# A minibinder on the helical face of a flavodoxin domain

A methionine stood out from one helix of the target, a flavodoxin domain-containing protein from a Caldilineaceae bacterium. Facing it was an 81-residue minibinder with four helices.

Target sequence: MDIRIIYDSEFGNTARIAEAIAQGARTAAANADHVTLHHISDVQPEQVLAADLLVIGSPTQGFRPTAPVRTLLSKLPRTGLAGKAVAAFDTRFTEEEIKSIGRMLSTMVDLFGYAAPRLADTAGKKGARLLVPPEGFYVGGKEGPLLEGELARAEAWGAHLLGE

Starting binder: ERLARLFEAFPGYGAEMSRFLRAFEEKTREAAEAKRRGGSDDEFDKFREQLLEILRKFLRRFRRDRNLSKEEDLFERFALW

Predicted complex (target, then binder):
């Protein structure tokens, strides 16, 4: 099974989550060498189409995935992910932090949501099967730090993907 | 959605504040309608960018009057996550 974890990250938090997910998946995998981790800048569409399980992640920026991640997915053929499994993750602020900043921000979240559900939806429209519900990992600010326990949770989530 | 209530939180900004809040509310309604009818991703992204620009202008305009309004500054940075 070829498992590709692809992510974008601006301030390092999503990269750290992606690394933890990869570690969890490698621990659970029959062959850890088949779990590979790729920054979005190093990925072409044909590499995405080669995976059996696509794990794709992005920080939530402007209530959506980053442009590089959106662009990569847009380049895939209409049925390019048919027969493949997908899992999606993002980094985000807690709902408590969003509410503390203001009602306009809460309204934007209600309307547009977070990156991972949109990644999962886009991949599904390209034929992928959603392996598990989209997942979010929490940061304390745009530059971090990740909240306590999130790296361990990401590692467990990565191992969980292999049991599905 | 009940954004007119934010008007009362910012006394002294009367008509200008009302215009920003009304613009936000109107665009929010348009976006919600597009979401309900299953509009294209491109259409939905245009609403999102328009709403973000309204928010950015709002925070930029009123942040100057609030040396203690670190929350408004974080709001702008947060919306660009």
């Amino acid at each position: 099974m070829d498992i590709r974890i692809i992510y974008d990250s601006e301030f390092g938090n999503t990269a750290r989550i992606a690394e933890a997910i990869a570690q969890g998946a490698r621990t659970a995998a029959a062959n850890a060498d088949h779990v590979t981790l790729h920054h979005i800048s190093d990925v072409q569409p044909e590499q995405v189409l080669a995976a059996d399980l696509l794990v794709i992640g992005s920080p939530t920026q402007g209530f959506r995935p980053t442009a590089p991640v959106r662009t990569l997915l847009s380049k895939l053929p209409r049925t390019g992910l048919a027969g493949k499994a997908v899992a999606a993750f993002d980094t985000r602020f807690t709902e408590e932090e969003i509410k503390s900043i203001g009602r306009m921000l809460s309204t934007m979240v209600d309307l547009f949501g977070y990156a991972a559900p949109r990644l999962a939806d886009t991949a599904g429209k390209k034929g992928a099967r959603l392996l598990v519900p989209p997942e979010g990992f929490y940061v304390g600010g745009k530059e971090g730090p990740l909240l306590e326990g999130e790296l361990a949770r990401a590692e467990a989530w990565g191992a969980h993907l292999l049991g599905e | 959605e009940r954004l007119a209530r934010l008007f009362e939180a910012f006394p002294g900004y009367g008509a200008e504040m009302s215009r920003f809040l009304r613009a936000f509310e109107e665009k929010t309604r348009e976006a919600a309608e597009a979401k309900r009818r299953g509009g294209s991703d491109d259409e939905f992204d245009k609403f999102r960018e328009q709403l973000l620009e309204i928010l950015r202008k709002f925070l930029r305009r009123f942040r100057r009057d609030r040396n203690l309004s670190k929350e408004e500054d974080l709001f702008e940075r947060f919306a660009l996550w």

All structures and outcomes here were predicted by a model, and none came from an experiment.

That methionine, Met104, began a greasy stretch that continued through Met108, Leu111 and Phe112. Each variant was compared with its parent, the best design up to then. Changed residues always belong to the binder, and the residues they touch belong to the target.

## The hydrophobic helix and its edges

We began with p.Ala31His/p.Phe58Gln. Ala31, in helix 2, grazed Leu111 and Phe112, while Phe58, in helix 3, rested on Met104. The modelled interface deteriorated. No reliable pose emerged, so contacts could not show which change was responsible.

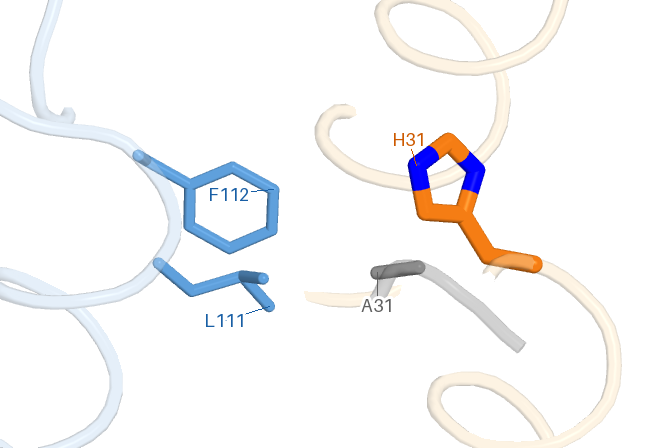
The site of p.Ala31His near Leu111 and Phe112, with the old side chain gray, the new one orange and target residues blue. The close-ups each come from a single predicted structure, whose polar contacts are dashed; some don't hold up in repeat predictions, and the text doesn't count them.

In p.Leu55Met/p.Glu71Arg, the old helix 3 leucine lay against Met104, and the helix 4 glutamate brushed Ile101. Predicted affinity was higher, and this became the parent. Met55 reached both Met104 and Met108, while Arg71 found no steady partner. A longer, flexible side chain may have fitted between the methionines better, though the binder's Arg77 also gained a salt bridge to Glu97.

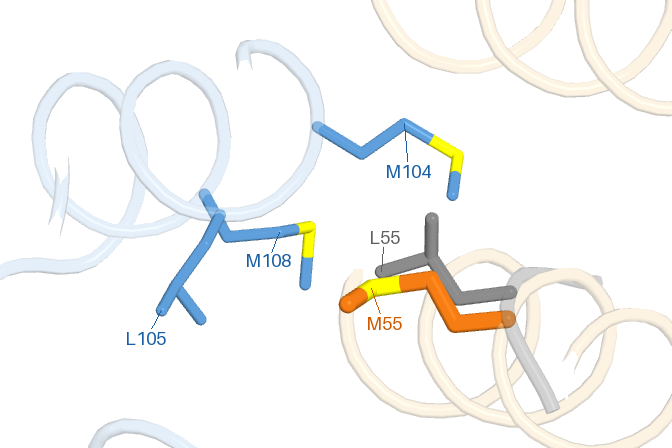
The p.Leu55Met change beside target Met104, Leu105 and Met108.

Next came p.Phe24Leu/p.Arg48Asn. Phe24, in helix 2, covered Met104, Thr107 and Met108. Arg48, in helix 3, hydrogen-bonded to the Gly62 backbone and leaned on Arg64 and Phe112. The variant scored far below its parent, with no dependable pose. Both replacements were smaller and plausibly fell short of those partners.

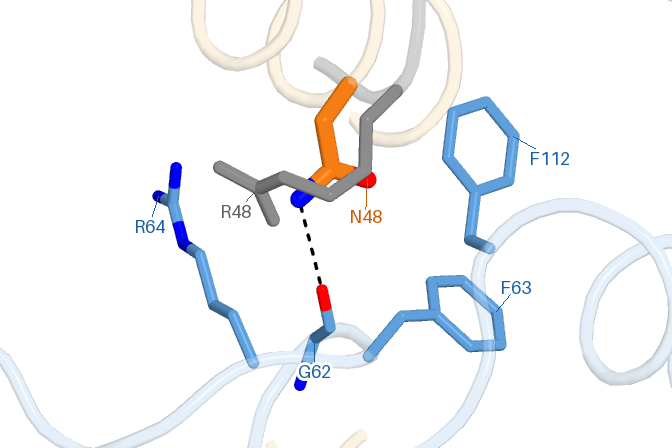
The site of p.Arg48Asn, with target Gly62, Phe63, Arg64 and Phe112.

The variant p.Thr28Val/p.Phe44Met/p.Ala79Ile altered three helices. Thr28 touched Thr107 and Leu111, Phe44 touched Leu111 and Phe112, and Ala79 had no consistent contact. The modelled interface improved, and all three changes were carried forward. Val28 kept both partners, Met44 kept Phe112, and Ile79 reached Leu105. Trading a hydroxyl for a methyl beside Leu111 may have helped, as may the larger residue 79.

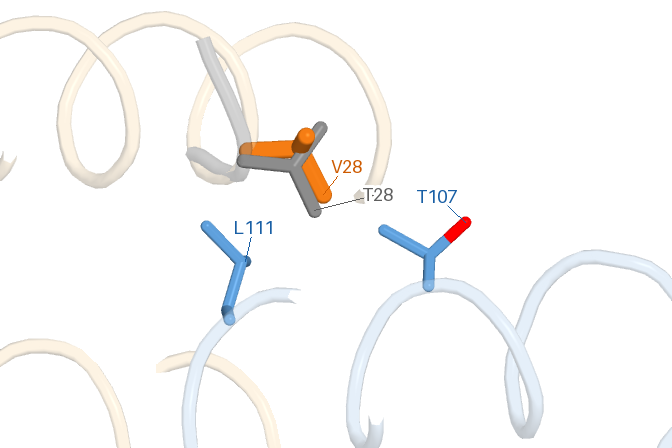
The p.Thr28Val change against target Thr107 and Leu111.

## Helix 4 and the neighboring loops

In p.Leu21Arg/p.Asp45Ser/p.Arg77Gln, Leu21 had skimmed Met104 and Asp45 had paired with Arg118. Arg77, in helix 4, had hydrogen-bonded to Thr60, Gly62 and Thr91 and lain on Phe93. Predicted affinity was essentially unchanged, so the parent stayed. Arg21 had no stable contact, Ser45 grazed Arg64, and Gln77 settled on Lys142. The lost polar bonds apparently added little, perhaps because water could replace them.

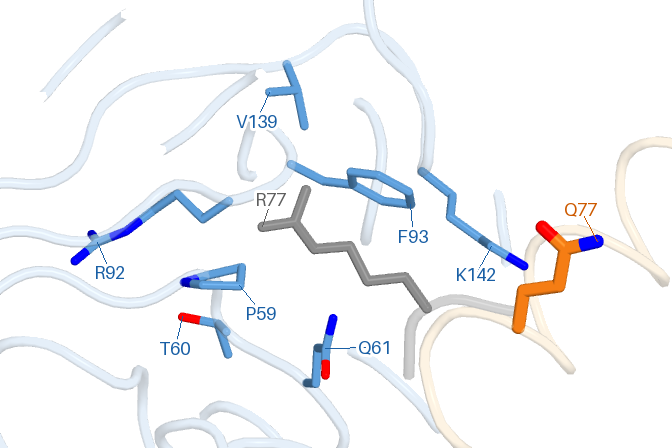
The p.Arg77Gln change near target Thr60, Gln61, Phe93 and Lys142.

With p.Phe24Leu/p.Arg77Glu/p.Ile79Gln, the same arginine was replaced along with the ring over Met104 and the isoleucine on Leu105. The combination was computed to be strongly unfavorable, and no pose could be trusted. Leu24 had now appeared in two large losses, making it a suspect, although the charge reversal and the polar Gln79 could have contributed.

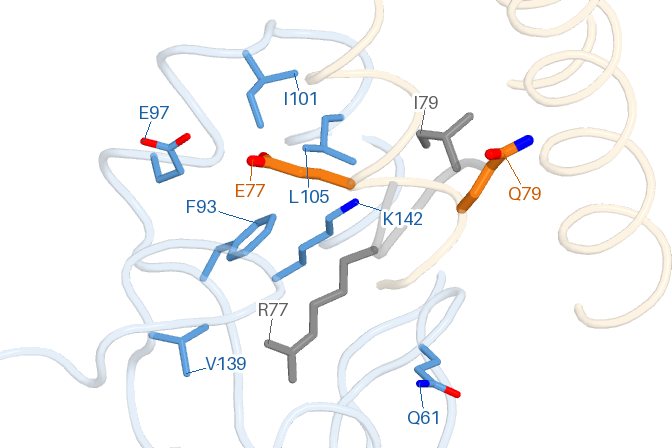
The sites of p.Arg77Glu/p.Ile79Gln, with target Phe93, Glu97, Ile101 and Leu105.

Before p.Leu3Met/p.Ala31Lys/p.Leu74Ala, Leu3 in helix 1 contacted Met104, Ala31 contacted Leu111, and Leu74 in helix 4 contacted Phe93 and Ile101. These changes were predicted to weaken binding. Met3 lost its partner, while Ala74 kept both. Lys31 touched Leu111 and Phe112 but may have crowded the binder's Lys35, which lost its hydrogen bonds to the Asp110 and Leu111 backbone.

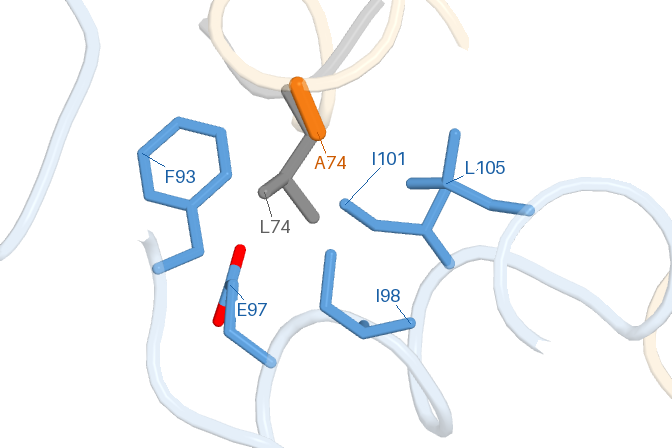
The p.Leu74Ala change near target Phe93, Ile98 and Ile101.

The variant p.Ala31Gly/p.Asp73Ser/p.Phe75Leu shrank residues that had touched Leu111, Phe93 with Gly141, and Ile101, respectively. It scored below the parent. Gly31 only brushed Leu111, Ser73 held no contact, and Leu75 just reached Leu105. Thinner packing was the likely cost.

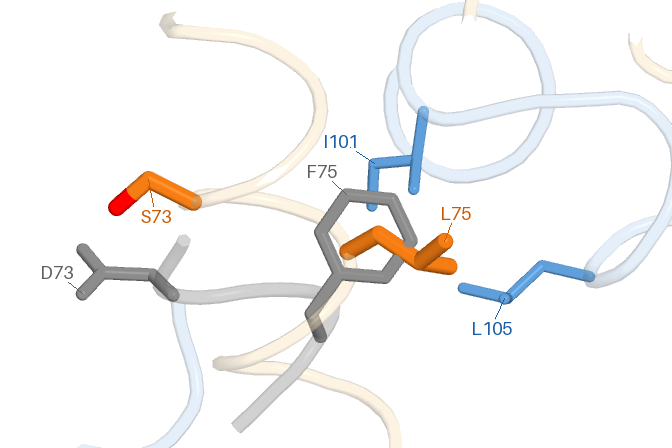
The p.Asp73Ser/p.Phe75Leu changes near target Ile101 and Leu105, with the old binder laid onto the new pose.

## Around the two methionines

In p.Phe24Ile/p.Leu51Met/p.Phe58Glu, Phe24 had spanned Met104, Thr107 and Met108, Leu51 in helix 3 had met Met108 and Phe112, and Phe58 had lacked a steady partner. The modelled interface deteriorated sharply, leaving no credible pose. Again an aliphatic residue 24 accompanied a large loss, suggesting that the ring mattered, though Glu58 might also have disturbed the binder's fold.

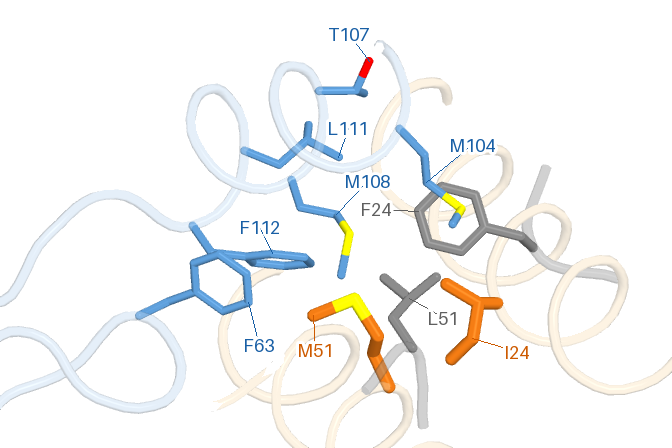
The sites of p.Phe24Ile/p.Leu51Met, with target Met104, Thr107, Met108 and Phe112.

Then came p.Leu3Tyr/p.Leu74Arg/p.Leu80Asn. Leu3 sat on Met104, Leu74 sat on Phe93 and Ile101, and Leu80 had no lasting contact. Predicted affinity was much higher, making this the new parent. Tyr3 lay on Arg103 and Met104 and hydrogen-bonded to Thr107. Arg74 kept Ile101 while adding a salt bridge to Glu97 and a hydrogen bond to Ser100. Asn80 merely grazed Lys142. Tyrosine and arginine each combine a packing surface with a polar tip, which probably suited these mixed edges.

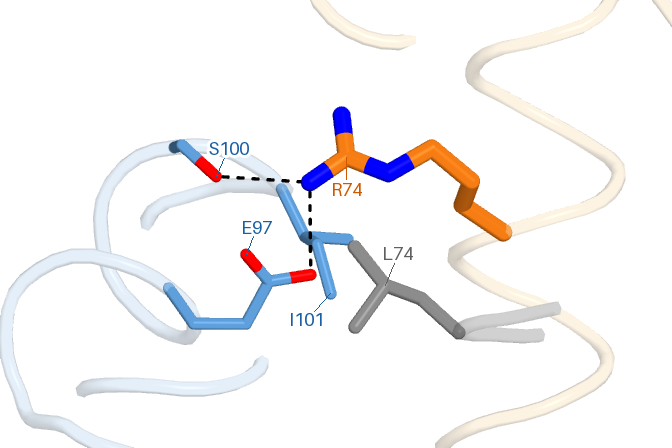
The p.Leu74Arg change beside target Glu97, Ser100 and Ile101, with the old binder laid onto the new pose.

The variant p.Tyr3Ser/p.Phe24Trp/p.Leu52Phe removed that tyrosine and enlarged both Phe24, then on Met104, and Leu52, on Phe63 and Met108. The result was computed to be unfavorable. Trp24 added Thr107 and Met108, and Phe52 added Gly62, but Ser3 scarcely reached its neighbors. Losing the tyrosine may have outweighed the extra packing.

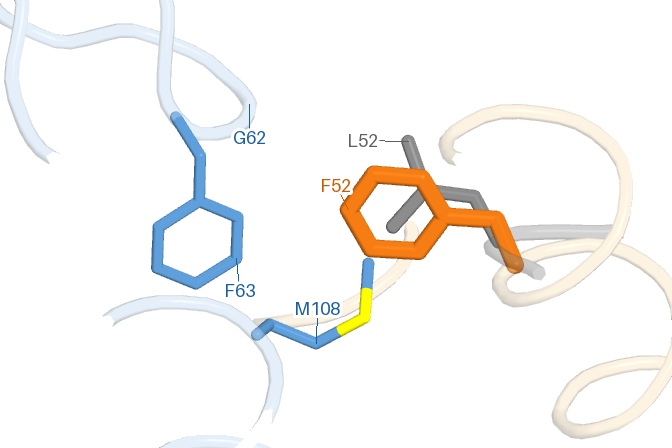
The p.Leu52Phe change against target Gly62, Phe63 and Met108.

## The charged rim and the binder's tail

Two arginines changed in p.Arg2Ser/p.Arg48Lys. Arg2 lay against the like-charged Arg103, and Arg48 still touched Gly62, Arg64 and Phe112. The pair was predicted to weaken binding greatly. Ser2 stayed on Arg103. Lys48 kept the Gly62 hydrogen bond and stayed near Arg64's charge, but packed on Phe63 instead of Arg64. The binder's Asp41 also lost its salt bridge to Arg118. Arginine's flat guanidinium group may have provided stacking that lysine could not.

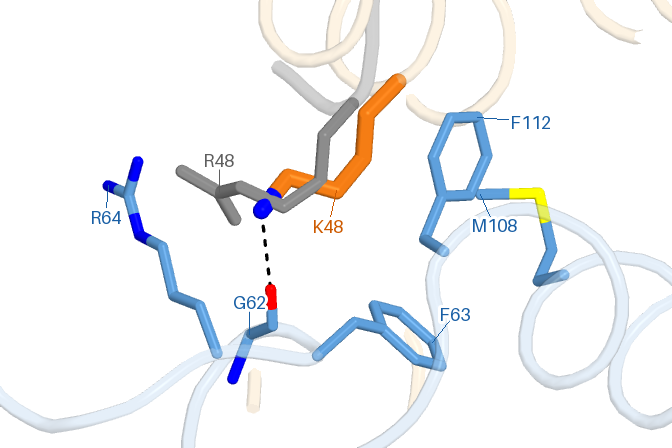
The p.Arg48Lys change among target Gly62, Phe63, Arg64 and Phe112.

In p.Met44Arg/p.Phe78Ala/p.Trp81Ser, Met44 had rested on Phe112. Phe78, in helix 4, had nestled among Phe63, Phe93, Ile98, Ile101 and Leu105. The terminal Trp81 had touched Gln61, Phe93 and Lys142, with a backbone hydrogen bond to Gly62. Predicted affinity was far lower. Ala78 retained only Leu105, while Arg44 and Ser81 made glancing contacts. Removing two rings probably left a hydrophobic hollow unfilled.

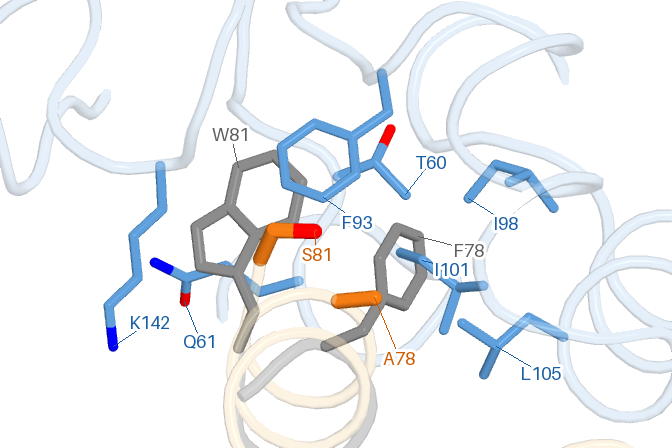
The p.Phe78Ala/p.Trp81Ser changes near target Gln61, Phe93, Ile101 and Leu105.

The variant p.Ala32Gln/p.Phe78Ala/p.Trp81Leu replaced the same two rings, plus a helix 2 alanine that grazed Leu111. It scored below the parent, though less severely. Gln32 lay on Leu111, and Ala78 again held only Leu105. Leu81 kept Phe93 and Lys142 and made backbone bonds to Gln61 and Gly62, which may have softened the loss.

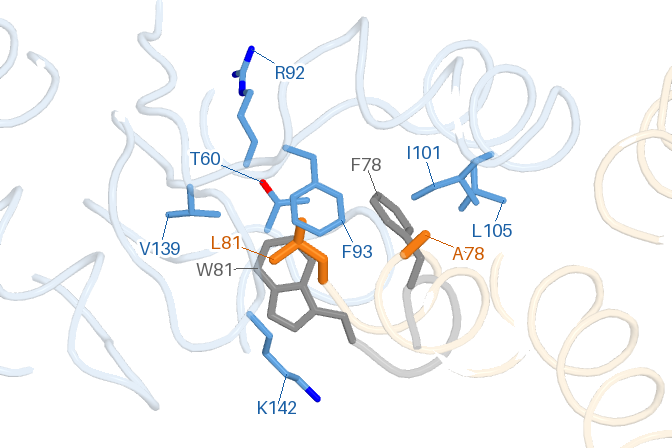
The p.Phe78Ala/p.Trp81Leu changes near target Phe93, Ile101, Leu105 and Lys142.

In p.Leu6Val/p.Ala9Gly/p.Met44Arg, Leu6 had brushed Ile101, the loop residue Ala9 had lacked a partner, and Met44 had touched Phe112. The modelled interface was about as good as before, and the parent was retained. Val6 and Gly9 remained peripheral. Arg44 still lay on Phe112 despite the nearby positive Arg118. This tolerance suggested that the large loss with p.Met44Arg/p.Phe78Ala/p.Trp81Ser came mainly from the missing rings.

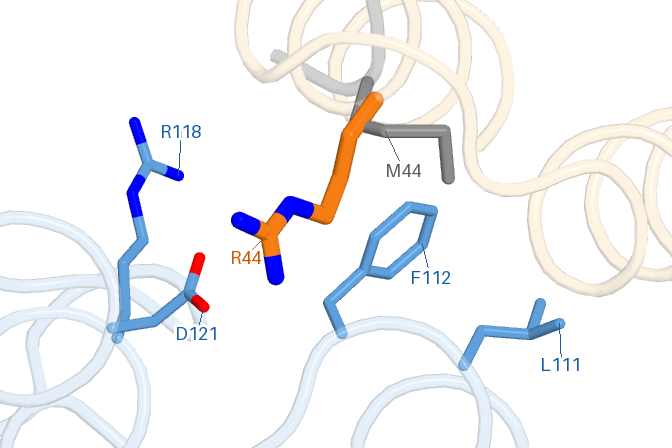
The p.Met44Arg change beside target Leu111, Phe112 and Arg118.

Next was p.Leu51Ile/p.Arg71Phe/p.Phe75Arg. Leu51 contacted Met108 and Phe112, Arg71 now hydrogen-bonded to the Ile101 backbone, and Phe75 covered Ile101, Met104 and Leu105. The set was computed to be highly unfavorable. Ile51 kept its partners, but Phe71 and Arg75 held none, and the binder's Arg74 lost Glu97. A charge probably suited the nonpolar site of residue 75 poorly.

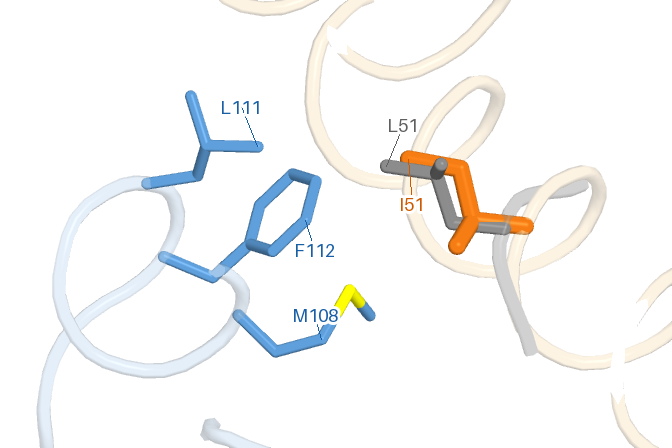
The p.Leu51Ile change against target Met108, Leu111 and Phe112.

The variant p.Phe20Tyr/p.Trp81Phe exchanged aromatics: Phe20 in helix 2 had touched Met104, and Trp81 had lain on Gln61, Phe93 and Lys142. Predicted affinity was lower. Tyr20 lost Met104, and Phe81 kept the packing but not the Gly62 backbone bond. Either the added hydroxyl or the smaller terminal ring could have been responsible.

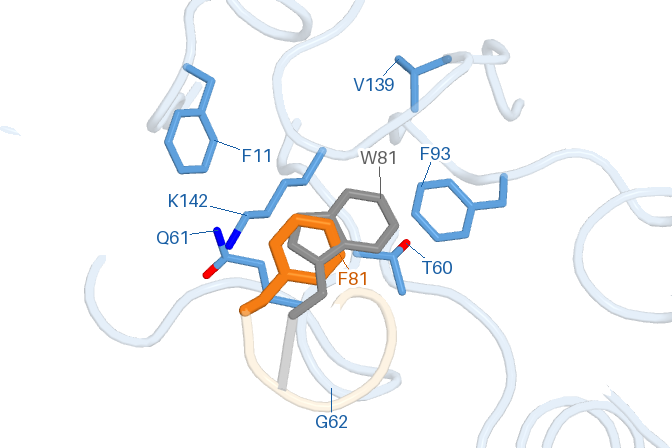
The p.Trp81Phe change near target Gln61, Gly62, Phe93 and Lys142.

In p.Tyr3Gln/p.Leu52Glu/p.Trp81Ile, the tyrosine had touched Arg103, Met104 and Thr107, the leucine Phe63 and Met108, and the tryptophan the loops around Gln61, Phe93 and Lys142. The modelled interface deteriorated severely. Gln3 and Ile81 had no steady contacts, and Glu52 only skimmed its neighbors. Two lost rings and an acid on a greasy surface probably all contributed.

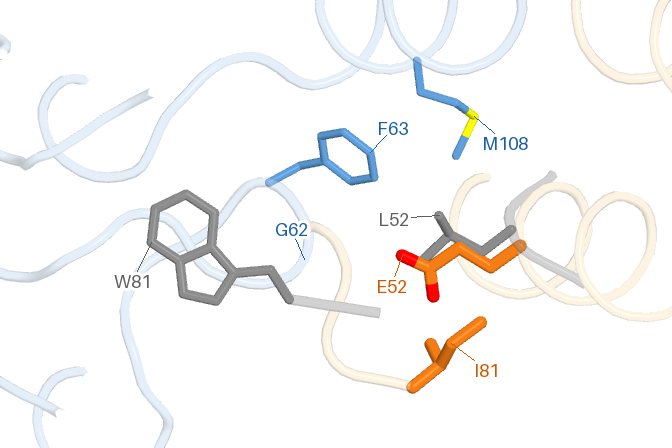
The p.Leu52Glu/p.Trp81Ile variant, with target Gly62, Phe63 and Met108 drawn and the old binder laid onto the new pose.

## The whole interface

The best design combined p.Leu55Met/p.Glu71Arg, p.Thr28Val/p.Phe44Met/p.Ala79Ile and p.Leu3Tyr/p.Leu74Arg/p.Leu80Asn. It scored far above the start, with a confidently predicted interface.

Final binder: ERYARLFEAFPGYGAEMSRFLRAFEEKVREAAEAKRRGGSDDEMDKFREQLLEIMRKFLRRFRRDRNLSKREDRFERFINW

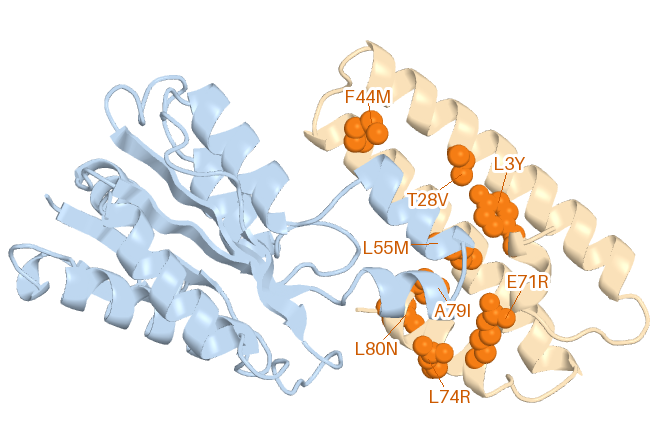
The final complex, with the target pale blue, the binder pale orange and side chains that differ from the start as orange spheres.

Although no change was tested alone, the predictions favored broad hydrophobic cover of the target's Met104, Met108, Leu111 and Phe112. The binder supplied it with Phe20, Phe24, Val28, a small Ala31, Leu51, Leu52 and Met55. They also favored large rings at binder positions 75, 78 and 81, facing Ile101, Leu105, Phe93 and the adjoining loops.

At the edges, they favored side chains that both packed and hydrogen-bonded: Tyr3 toward Thr107, Arg48 toward Gly62, and Arg74 toward Glu97 and Ser100. Binder positions 44, 45 and 77 appeared more forgiving. The changes to avoid, by these predictions, were an aliphatic residue at 24, lysine or asparagine at 48, charges at 52 or 75, and smaller side chains at 3, 78 or 81.